Scientist: The site has a lysine set among acidic residues, on a helical stretch of coenzyme PQQ synthesis protein D from Clostridia. The binder is an antibody Fv, with each chain numbered sequentially.

The target is: MSRVKIKDRNYLEQIPVKNPEFPWKENEQGIVTVDMVHKGLFDKLAQKLWITPKVSHIKLDRFGSFVWKQIDGSRSLIEIGILVKEEFGDKAEPLYERLAKYFDMLKNNRFVSYRKQ

The starting antibody is: VH: QVQLKQSGAELMKPGASVKISCKATGYTITDHPMEWVKQRPGHGLEWIGEIYLKNNYINYNEKFKGKATLTADTSSNTAYMQLSSLTSEDSAVYYCARESRIRIGGRIVNAIDFWGQGTSVTVSS VL: DIQLTQSPASLSASVGETVTITCRASGNINSNFAWYQQKQGKSPQLLVYNINRLADGVPSRFSGSGSGTQYSLKINSLQPEDFGNYYCQHSDIDALTFGGGTKLELK

In silico complex, binder last:
Amino acid sequence: MSRVKIKDRNYLEQIPVKNPEFPWKENEQGIVTVDMVHKGLFDKLAQKLWITPKVSHIKLDRFGSFVWKQIDGSRSLIEIGILVKEEFGDKAEPLYERLAKYFDMLKNNRFVSYRKQ
Amino acid sequence: QVQLKQSGAELMKPGASVKISCKATGYTITDHPMEWVKQRPGHGLEWIGEIYLKNNYINYNEKFKGKATLTADTSSNTAYMQLSSLTSEDSAVYYCARESRIRIGGRIVNAIDFWGQGTSVTVSS
Amino acid sequence: DIQLTQSPASLSASVGETVTITCRASGNINSNFAWYQQKQGKSPQLLVYNINRLADGVPSRFSGSGSGTQYSLKINSLQPEDFGNYYCQHSDIDALTFGGGTKLELK
């Protein structure tokens, strides 16, 4: 398909699942913040000294916030891309390059994992 | 058939606030983003921000955060922009403008297809 | 954010001439690129969208072109009603940017 040129189709057929250990919320404008919770003993000590916060608040941009909300454990990256195209049109182009880069970042930071096929 | 009618000219004192209205007819404002644009005499067009009610989305040009506030009233089909803490730098013509989705085969492209008539704001020195 | 640089800032031409206005982007941009015409004392009006598509009612003497970082508006056989200001514009998900404008004046 001319719309899927950047990554192996096997990569884009993966189904992402949110990490349930990282709660998230959205503001009134639909912008998502994901809370990375620190659990180590060192983090608890730093918290008592008021140096390091217990939670890192990761604010997503508009593209990232919309994509995050589409991760339901059932949609593949391709299916999420269809929804992104419907929402943003050509403003999201190059769509699947942006999407792949974003999901690589999410995966590497443990915000998501992929279901086994 | 689509029209955007803006409120009339405003003469303001420094430090005051002003609220400009933009009433839409011929479409429902929740269906399209509304852009706000500033034009000072002898200057070009400067984007202020966008409101898109379908997704509760509001986004500002960084230069206008804290200066401009975008709101809308779906029951009257009217968008608003409030400018706060007015200075002489805020003297300009302000436009509301509708962004439309234009389908081109399997693609969706956006463009600003209708503009209001403009609202002149003059801040006395 | 992407910046758009129009040139020339001002251009004098006679009725019947052909002129070209250029718009350079600071980086590669997507196809949401448009041109607007603003006549004296009036609101801007959409002229060209999607780089090269004419808005409804726009005469065929107007044409848009470009790719990557370089875009142009060409006006063949200028008419008296074509004098005024021209602005290029690009939009992305989080930003909408206008060029600085080109004033097209009667020589």
């Amino acid at each position: 398909m001319s719309r899927v040129k950047i990554k192996d189709r096997n990569y884009l057929e993966q189904i992402p699942v949110k990490n349930p250990e990282f709660p998230w919320k959205e503001n009134e404008q639909g912008i998502v913040t994901v809370d990375m919770v620190h659990k180590g003993l060192f983090d608890k000590l730093a918290q008592k000294l008021w140096i390091t916060p217990k939670v890192s608040h990761i604010k997503l941009d508009r593209f990232g916030s919309f994509v995050w909300k589409q991760i339901d454990g059932s949609r593949s990256l391709i299916e999420i891309g269809i929804l992104v195209k419907e929402e943003f049109g050509d403003k999201a182009e190059p769509l699947y390059e942006r999407l792949a880069k974003y999901f690589d970042m999410l995966k590497n930071n443990r915000f998501v994992s992929y279901r086994k096929q | 058939q689509v029209q955007l009618k803006q409120s009339g000219a405003e003469l303001m004192k420094p430090g005051a606030s002003v609220k400009i209205s933009c009433k839409a007819t011929g479409y429902t404002i929740t269906d399209h983003p509304m852009e706000w644009v500033k034009q000072r005499p002898g200057h070009g067009l400067e984007w202020i921000g966008e409101i898109y009610l379908k997704n509760n989305y509001i986004n500002y040009n960084e230069k206008f955060k804290g200066k401009a506030t975008l709101t809308a009233d779906t029951s009257s089909n009217t968008a608003y922009m409030q400018l706060s803490s007015l200075t002489s730098e805020d003297s300009a013509v302000y436009y509301c403008a509708r962004e439309s989705r234009i389908r081109i085969g399997g693609r969706i492209v956006n463009a600003i297809d209708f503009w209001g008539q403009g609202t002149s704001v003059t801040v006395s020195s | 954010d992407i910046q758009l640089t129009q040139s020339p800032a001002s251009l004098s031409a006679s009725v019947g001439e052909t002129v070209t206005i250029t718009c350079r982007a600071s980086g590669n941009i997507n196809s949401n690129f448009a041109w607007y015409q603003q006549k004296q004392g009036k609101s801007p009006q959409l002229l060209v969208y999607n780089i090269n598509r004419l808005a409804d009612g726009v005469p065929s003497r107007f044409s848009g072109s470009g790719s990557g970082t370089q875009y142009s508006l060409k006006i063949n056989s200028l008419q008296p009603e074509d004098f005024g200001n021209y602005y290029c514009q690009h939009s992305d998900i989080d930003a909408l940017t206008f060029g600085g404008g080109t004033k097209l004046e009667l020589k």

Colleague: That is the target's Lys91, near its Glu86, Glu87 and Asp90. Every structure and outcome here comes from a computer prediction, not from an experiment. I'll mark antibody residues as heavy-chain or light-chain; the others are the target's.

Scientist: Each trial alters the parent sequence, the best design so far. What does heavy-chain Asn55Leu/Tyr57Arg do?

Colleague: Heavy-chain Asn55 hydrogen-bonds to Glu87, and heavy-chain Tyr57 rests against Arg62. The variant is expected to be a weaker binder. Both new residues touch the same partners, but leucine cannot hydrogen-bond through its side chain, and the arginine faces a like charge. Either could be costly.

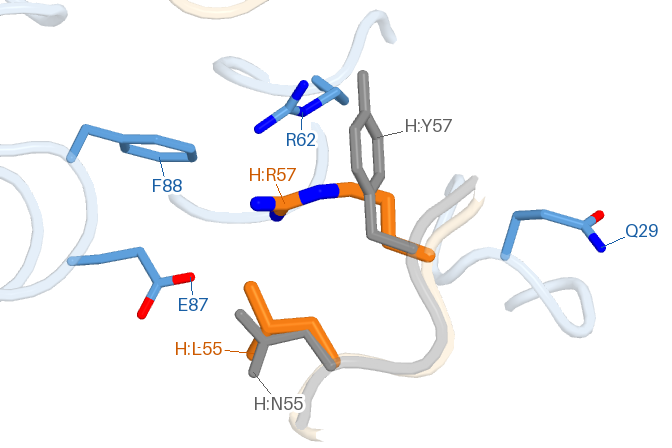
Heavy-chain Asn55Leu/Tyr57Arg near Arg62 and Glu87, with old side chains gray, new ones orange and target residues blue. Only one of the repeated predictions is pictured each time, with dashes for its possible hydrogen bonds; some don't hold up in repeat predictions, and the text doesn't count them.

Scientist: And light-chain Asp92Tyr/Asp94Tyr?

Colleague: Light-chain Asp92 grazes Lys91, while light-chain Asp94 sits near the like-charged Asp61. The variant is far less likely to bind, by the model. No reliable pose emerges, so I can only guess that the rings crowd this loop.

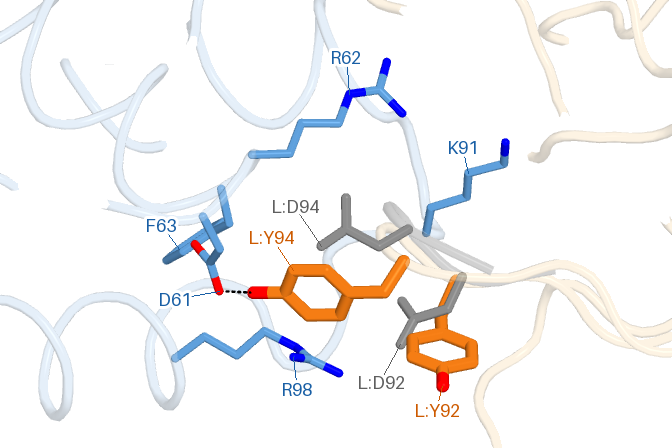
Light-chain Asp92Tyr/Asp94Tyr near Asp61, Arg62 and Lys91.

Scientist: What about heavy-chain Ile58Tyr/Val109Asn/Asn110Asp?

Colleague: In order, the old residues brush Gln29, lie against Asp90 and lean on Lys91. The modelled interaction gets much weaker, and the antibody cannot be placed with confidence. An added negative charge near Asp90 is one possible cause.

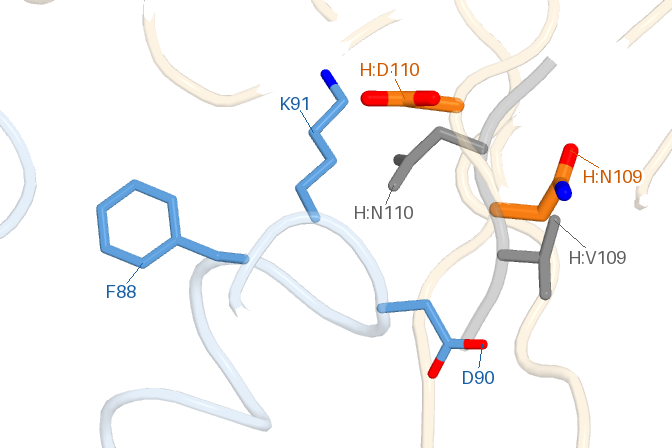
Heavy-chain Val109Asn/Asn110Asp, laid onto the earlier pose, with Phe88, Asp90 and Lys91.

Scientist: How does heavy-chain Gly106Leu with light-chain Asn32Ser fare?

Colleague: The glycine only skims Lys85, and the asparagine skims Asp90 and Lys91. The pair is predicted to improve binding and enters the parent sequence. The leucine remains marginal, but the serine settles against Asp90 and Lys91. Heavy-chain Asn110 gains hydrogen bonds to Asp90 and the Phe88 backbone, while heavy-chain Arg107 and light-chain Ser31 release Asp90. The smaller serine may allow a closer fit.

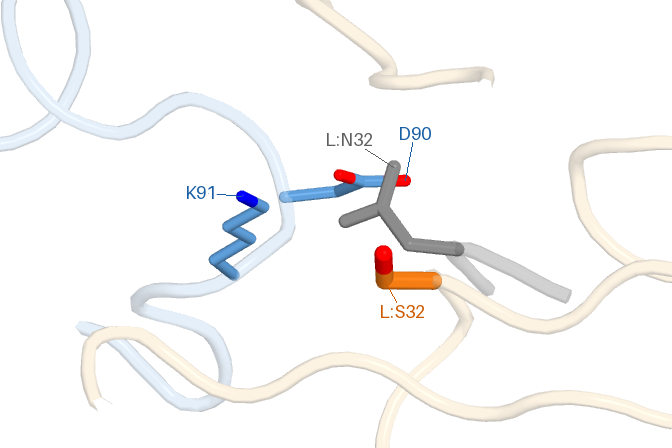
Light-chain Asn32Ser with Asp90 and Lys91.

Scientist: What happens with heavy-chain Asn56Arg/Ile108Thr?

Colleague: The asparagine hardly reaches Glu28 and Gln29. The isoleucine covers Glu86 and Gly89 and makes a backbone-to-backbone hydrogen bond with Asp90. The modelled interaction gets weaker. Threonine keeps that bond but loses the packing, the arginine stays peripheral, and heavy-chain Asn110 loses its bonds to Asp90. Isoleucine's nonpolar bulk may help seat the loop.

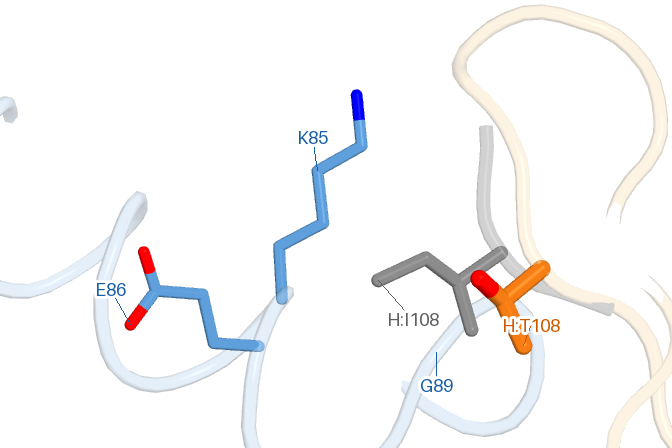
Heavy-chain Ile108Thr with Lys85, Glu86 and Gly89.

Scientist: And heavy-chain Ile108Arg/Asn110Tyr?

Colleague: The isoleucine sits as before, and the asparagine bonds to Asp90 and the Phe88 backbone while touching Lys91. This is expected to be a much weaker binder. Arginine keeps only the backbone bond. Tyrosine contacts Phe88 and Lys91 but drops Asp90, and heavy-chain Asn55 loses Glu87. Large side chains probably fit this snug stretch poorly.

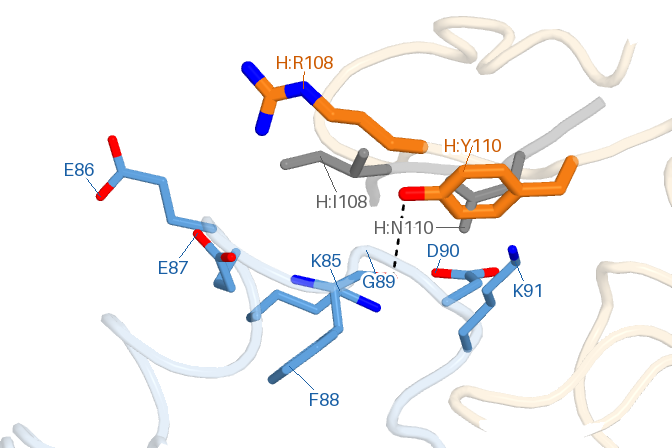
Heavy-chain Ile108Arg/Asn110Tyr along the target from Lys85 to Lys91.

Scientist: What comes of heavy-chain Asn55Arg/Arg101Lys?

Colleague: The asparagine hydrogen-bonds to Glu87; the arginine touches Glu87 and bonds to the backbone there and at Glu86. This is expected to be a stronger binder, and both changes carry forward. Heavy-chain Arg55 forms a salt bridge with Glu87, while heavy-chain Lys101 keeps the Glu87 backbone bond and also lies against Phe88. The new charge pair is a plausible reason, though neither change appears alone.

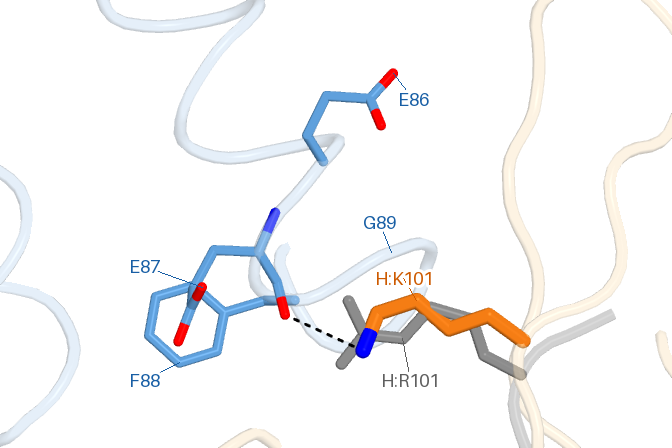
Heavy-chain Arg101Lys with Glu86, Glu87 and Phe88.

Scientist: How about heavy-chain Asn110Asp with light-chain Ile93Met?

Colleague: The asparagine holds Asp90 and the Phe88 backbone, and the isoleucine nestles among Arg62, Phe63, Phe88, Lys91 and Ala92. These changes are predicted to impair binding. Methionine keeps the same neighbors, but aspartate retains only the Lys91 contact. It lacks asparagine's side-chain hydrogen donor and probably repels Asp90, making it the likelier cause.

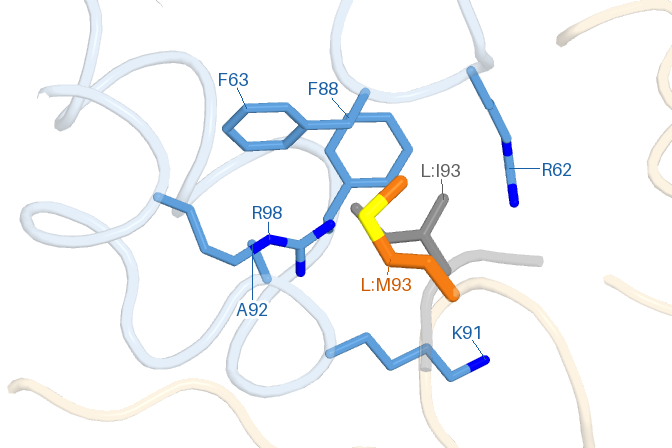
Light-chain Ile93Met among Arg62, Phe63, Phe88, Lys91 and Ala92.

Scientist: And heavy-chain Arg55Ala/Tyr57Asn with light-chain Ile93Gln?

Colleague: The arginine pairs with Glu87, the tyrosine rests on Arg62, and the isoleucine fills the pocket by Phe63 and Phe88. The modelled interaction gets far weaker. Alanine scarcely reaches Glu87. Asparagine bonds to Arg62, and glutamine to Arg62 and Arg98, but glutamine leaves Lys91 and Ala92. The new bonds apparently cannot repay a lost salt bridge and a polar group beside the phenylalanines.

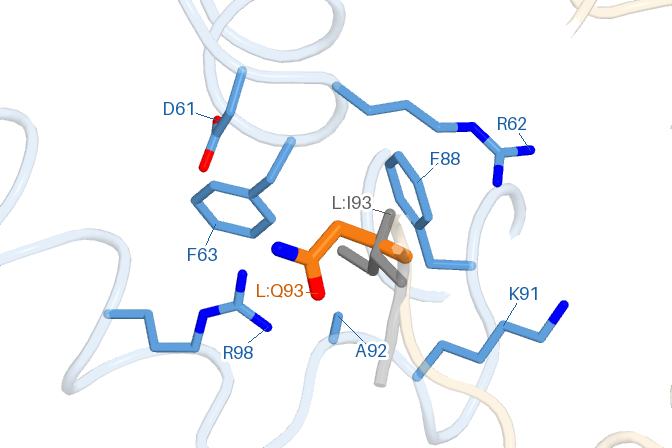
Light-chain Ile93Gln with Arg62, Phe63, Phe88 and Arg98.

Scientist: What does heavy-chain Ile58Tyr/Asn110Leu do?

Colleague: The isoleucine's backbone bonds to Gln29, and the asparagine has its bonds to Phe88 and Asp90. By the model, the variant is less likely to bind. Tyrosine preserves the Gln29 bond. Leucine touches Gly89 and Lys91 and keeps a backbone bond to Asp90, but the side-chain hydrogen bonds vanish, which suggests that similar size cannot replace the amide.

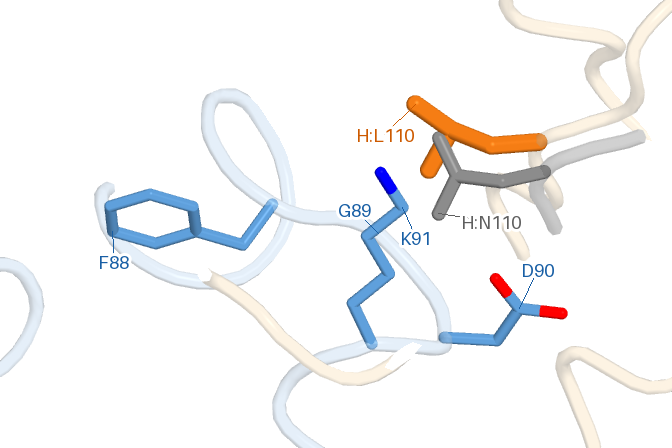
Heavy-chain Asn110Leu with Phe88, Gly89, Asp90 and Lys91.

Scientist: And heavy-chain Lys101Ser/Arg107Asn?

Colleague: The lysine contacts Glu87 and Phe88, while the arginine has no lasting partner. Predicted binding stays about level, and the parent sequence stands. Serine makes no stable contact, asparagine just brushes Lys85, and light-chain Ser31 gains a bond to the Asp90 backbone. The lysine's contacts seem dispensable, or else that gain offsets them.

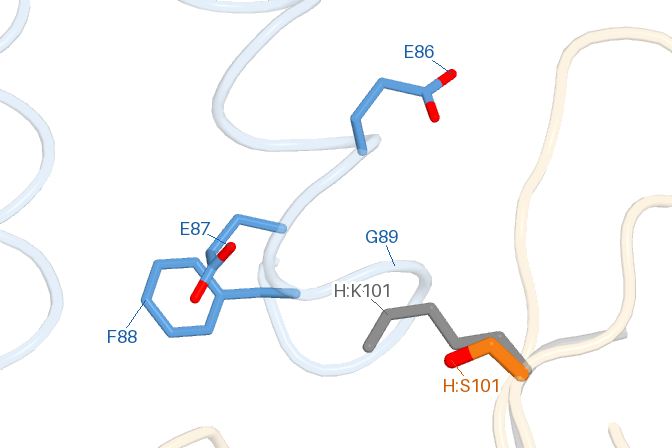
Heavy-chain Lys101Ser with Glu87 and Phe88.

Scientist: What about heavy-chain Pro33Ile/Ile58Thr with light-chain Asp92Ser?

Colleague: The proline has no consistent contact, the isoleucine bonds to Gln29 through its backbone, and the aspartate now forms a salt bridge with Arg98. The modelled interaction gets stronger, so all three changes join the parent sequence. Yet the new residues only graze Lys91 or Gln29, the Arg98 bridge goes, and heavy-chain Glu50 loses its bridges to Arg62 and Lys91. The contacts don't explain this gain.

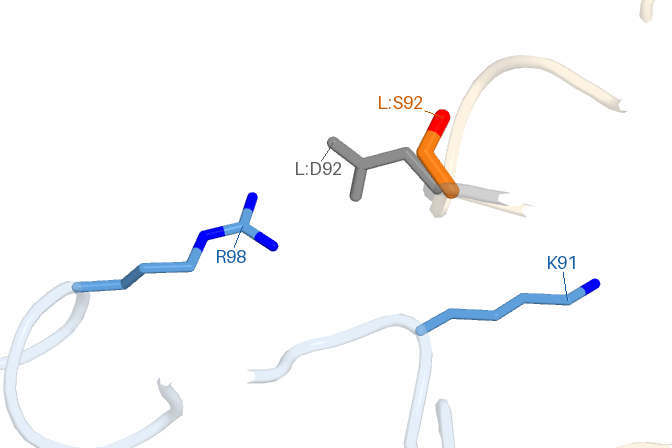
Light-chain Asp92Ser with Lys91 and Arg98.

Scientist: How does heavy-chain Asn110Arg with light-chain Ser32Ala turn out?

Colleague: The asparagine still bonds to Phe88 and Asp90, and the serine lies against Asp90. The result is expected to be a weaker binder. Alanine touches Asp90 and Lys91. Arginine keeps the backbone bond to Asp90 but gives up the other bonds and reaches the Glu87 backbone, where heavy-chain Lys101 loses its hold. It may simply be too long.

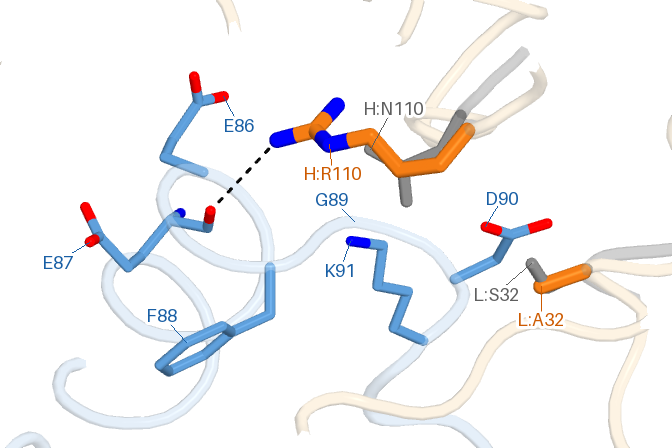
Heavy-chain Asn110Arg and light-chain Ser32Ala with Glu87, Phe88, Asp90 and Lys91.

Scientist: And heavy-chain Glu99Phe with light-chain Ser31Thr/Ile93Lys?

Colleague: The glutamate forms a salt bridge with Lys91, the serine lightly touches Asp90 and Glu93, and the isoleucine occupies its pocket. The set is predicted to impair binding severely, and no trustworthy pose remains. Removing Lys91's charge partner while placing a positive charge near it and Arg62 could explain that.

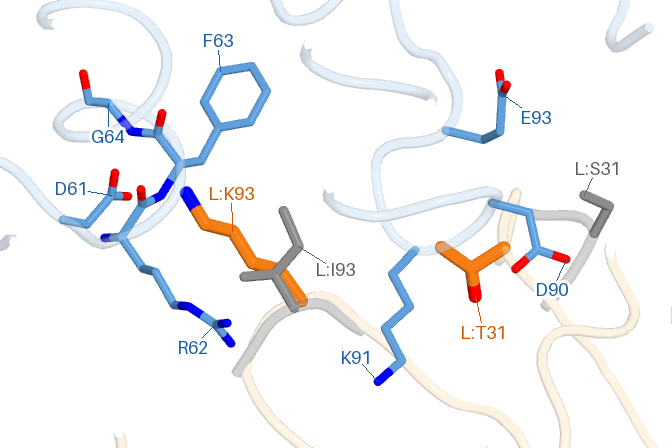
Light-chain Ser31Thr/Ile93Lys, laid onto the earlier pose, with Arg62, Phe63, Asp90 and Lys91.

Scientist: What of heavy-chain Glu99Asn with light-chain Asp94Gly?

Colleague: The glutamate pairs with Lys91, and the aspartate is only just in reach of Arg62. The model makes this variant much less likely to bind. Asparagine hardly meets Lys91, glycine has no regular contact, and heavy-chain Leu106 loses a backbone bond to Lys85. I suspect the missing salt bridge, although glycine could also loosen its loop.

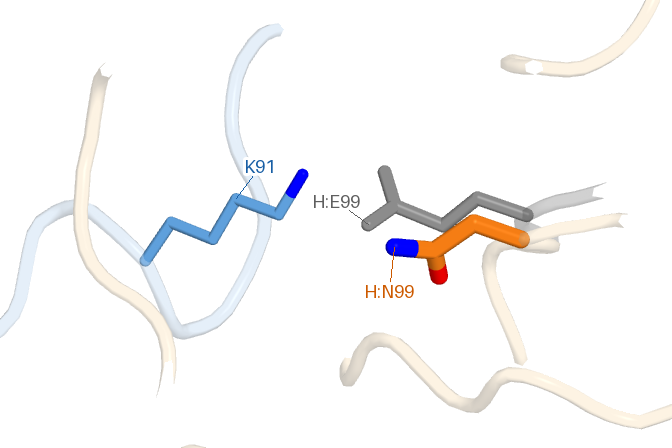
Heavy-chain Glu99Asn with Lys91.

Scientist: And heavy-chain Asn56Gly with light-chain Asn30Ser?

Colleague: The heavy-chain asparagine bonds to the Glu28 backbone; the light-chain one touches Glu93 and bonds to its backbone. The modelled interaction is essentially unchanged, and the parent sequence stays. Both replacements make only glancing contact, so these bonds at the rim probably contribute little.

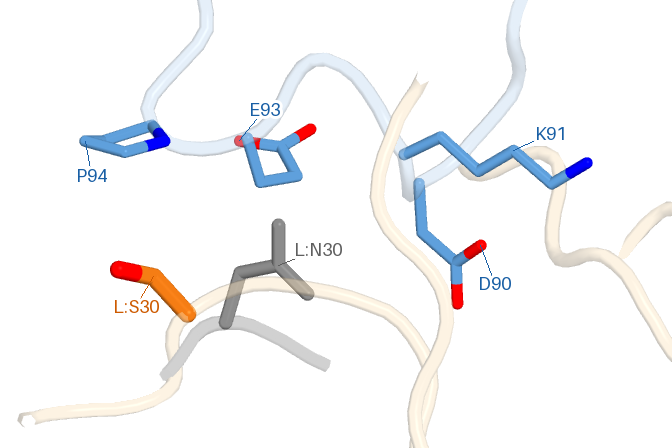
Light-chain Asn30Ser with Asp90, Glu93 and Pro94.

Scientist: Which design comes out best overall?

Colleague: The one with heavy-chain Pro33Ile/Asn55Arg/Ile58Thr/Arg101Lys/Gly106Leu and light-chain Asn32Ser/Asp92Ser. It is expected to be a far stronger binder than the start, with a confidently predicted interface.

Its sequence is: VH: QVQLKQSGAELMKPGASVKISCKATGYTITDHIMEWVKQRPGHGLEWIGEIYLKRNYTNYNEKFKGKATLTADTSSNTAYMQLSSLTSEDSAVYYCARESKIRIGLRIVNAIDFWGQGTSVTVSS VL: DIQLTQSPASLSASVGETVTITCRASGNINSSFAWYQQKQGKSPQLLVYNINRLADGVPSRFSGSGSGTQYSLKINSLQPEDFGNYYCQHSSIDALTFGGGTKLELK

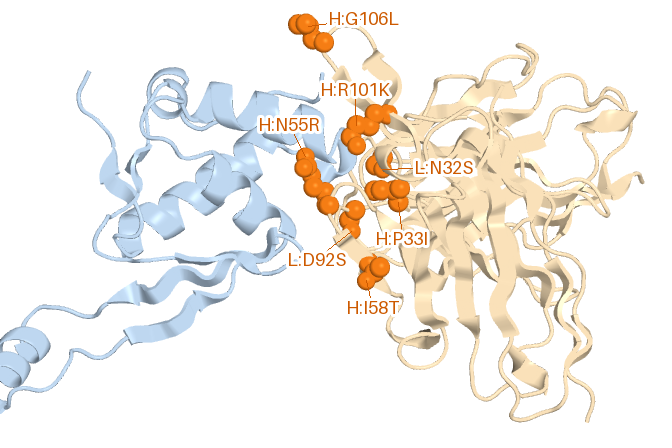
The final complex, with the target pale blue, the antibody pale orange and side chains that differ from the start as orange spheres.

Scientist: So what does this target want from a binder?

Colleague: The changes always come in groups, so single-position lessons are inferences. The predictions favor opposite charges at key spots: heavy-chain Glu99 for Lys91 and heavy-chain Arg55 for Glu87. They favor a compact amide, heavy-chain Asn110, bonding to Asp90 and the Phe88 backbone, with a small residue like light-chain Ser32 nearby. They also favor nonpolar packing, from light-chain Ile93 beside Phe63 and Phe88 and heavy-chain Ile108 over Glu86 and Gly89, with heavy-chain Tyr57 against Arg62.

Heavy-chain positions 56, 101 and 107 and light-chain position 30 look more tolerant. The predictions argue against leaving Lys91 unpaired, putting acidic, bulky or purely nonpolar side chains at heavy-chain 110, making either packing isoleucine polar, or placing tyrosines at both light-chain 92 and 94.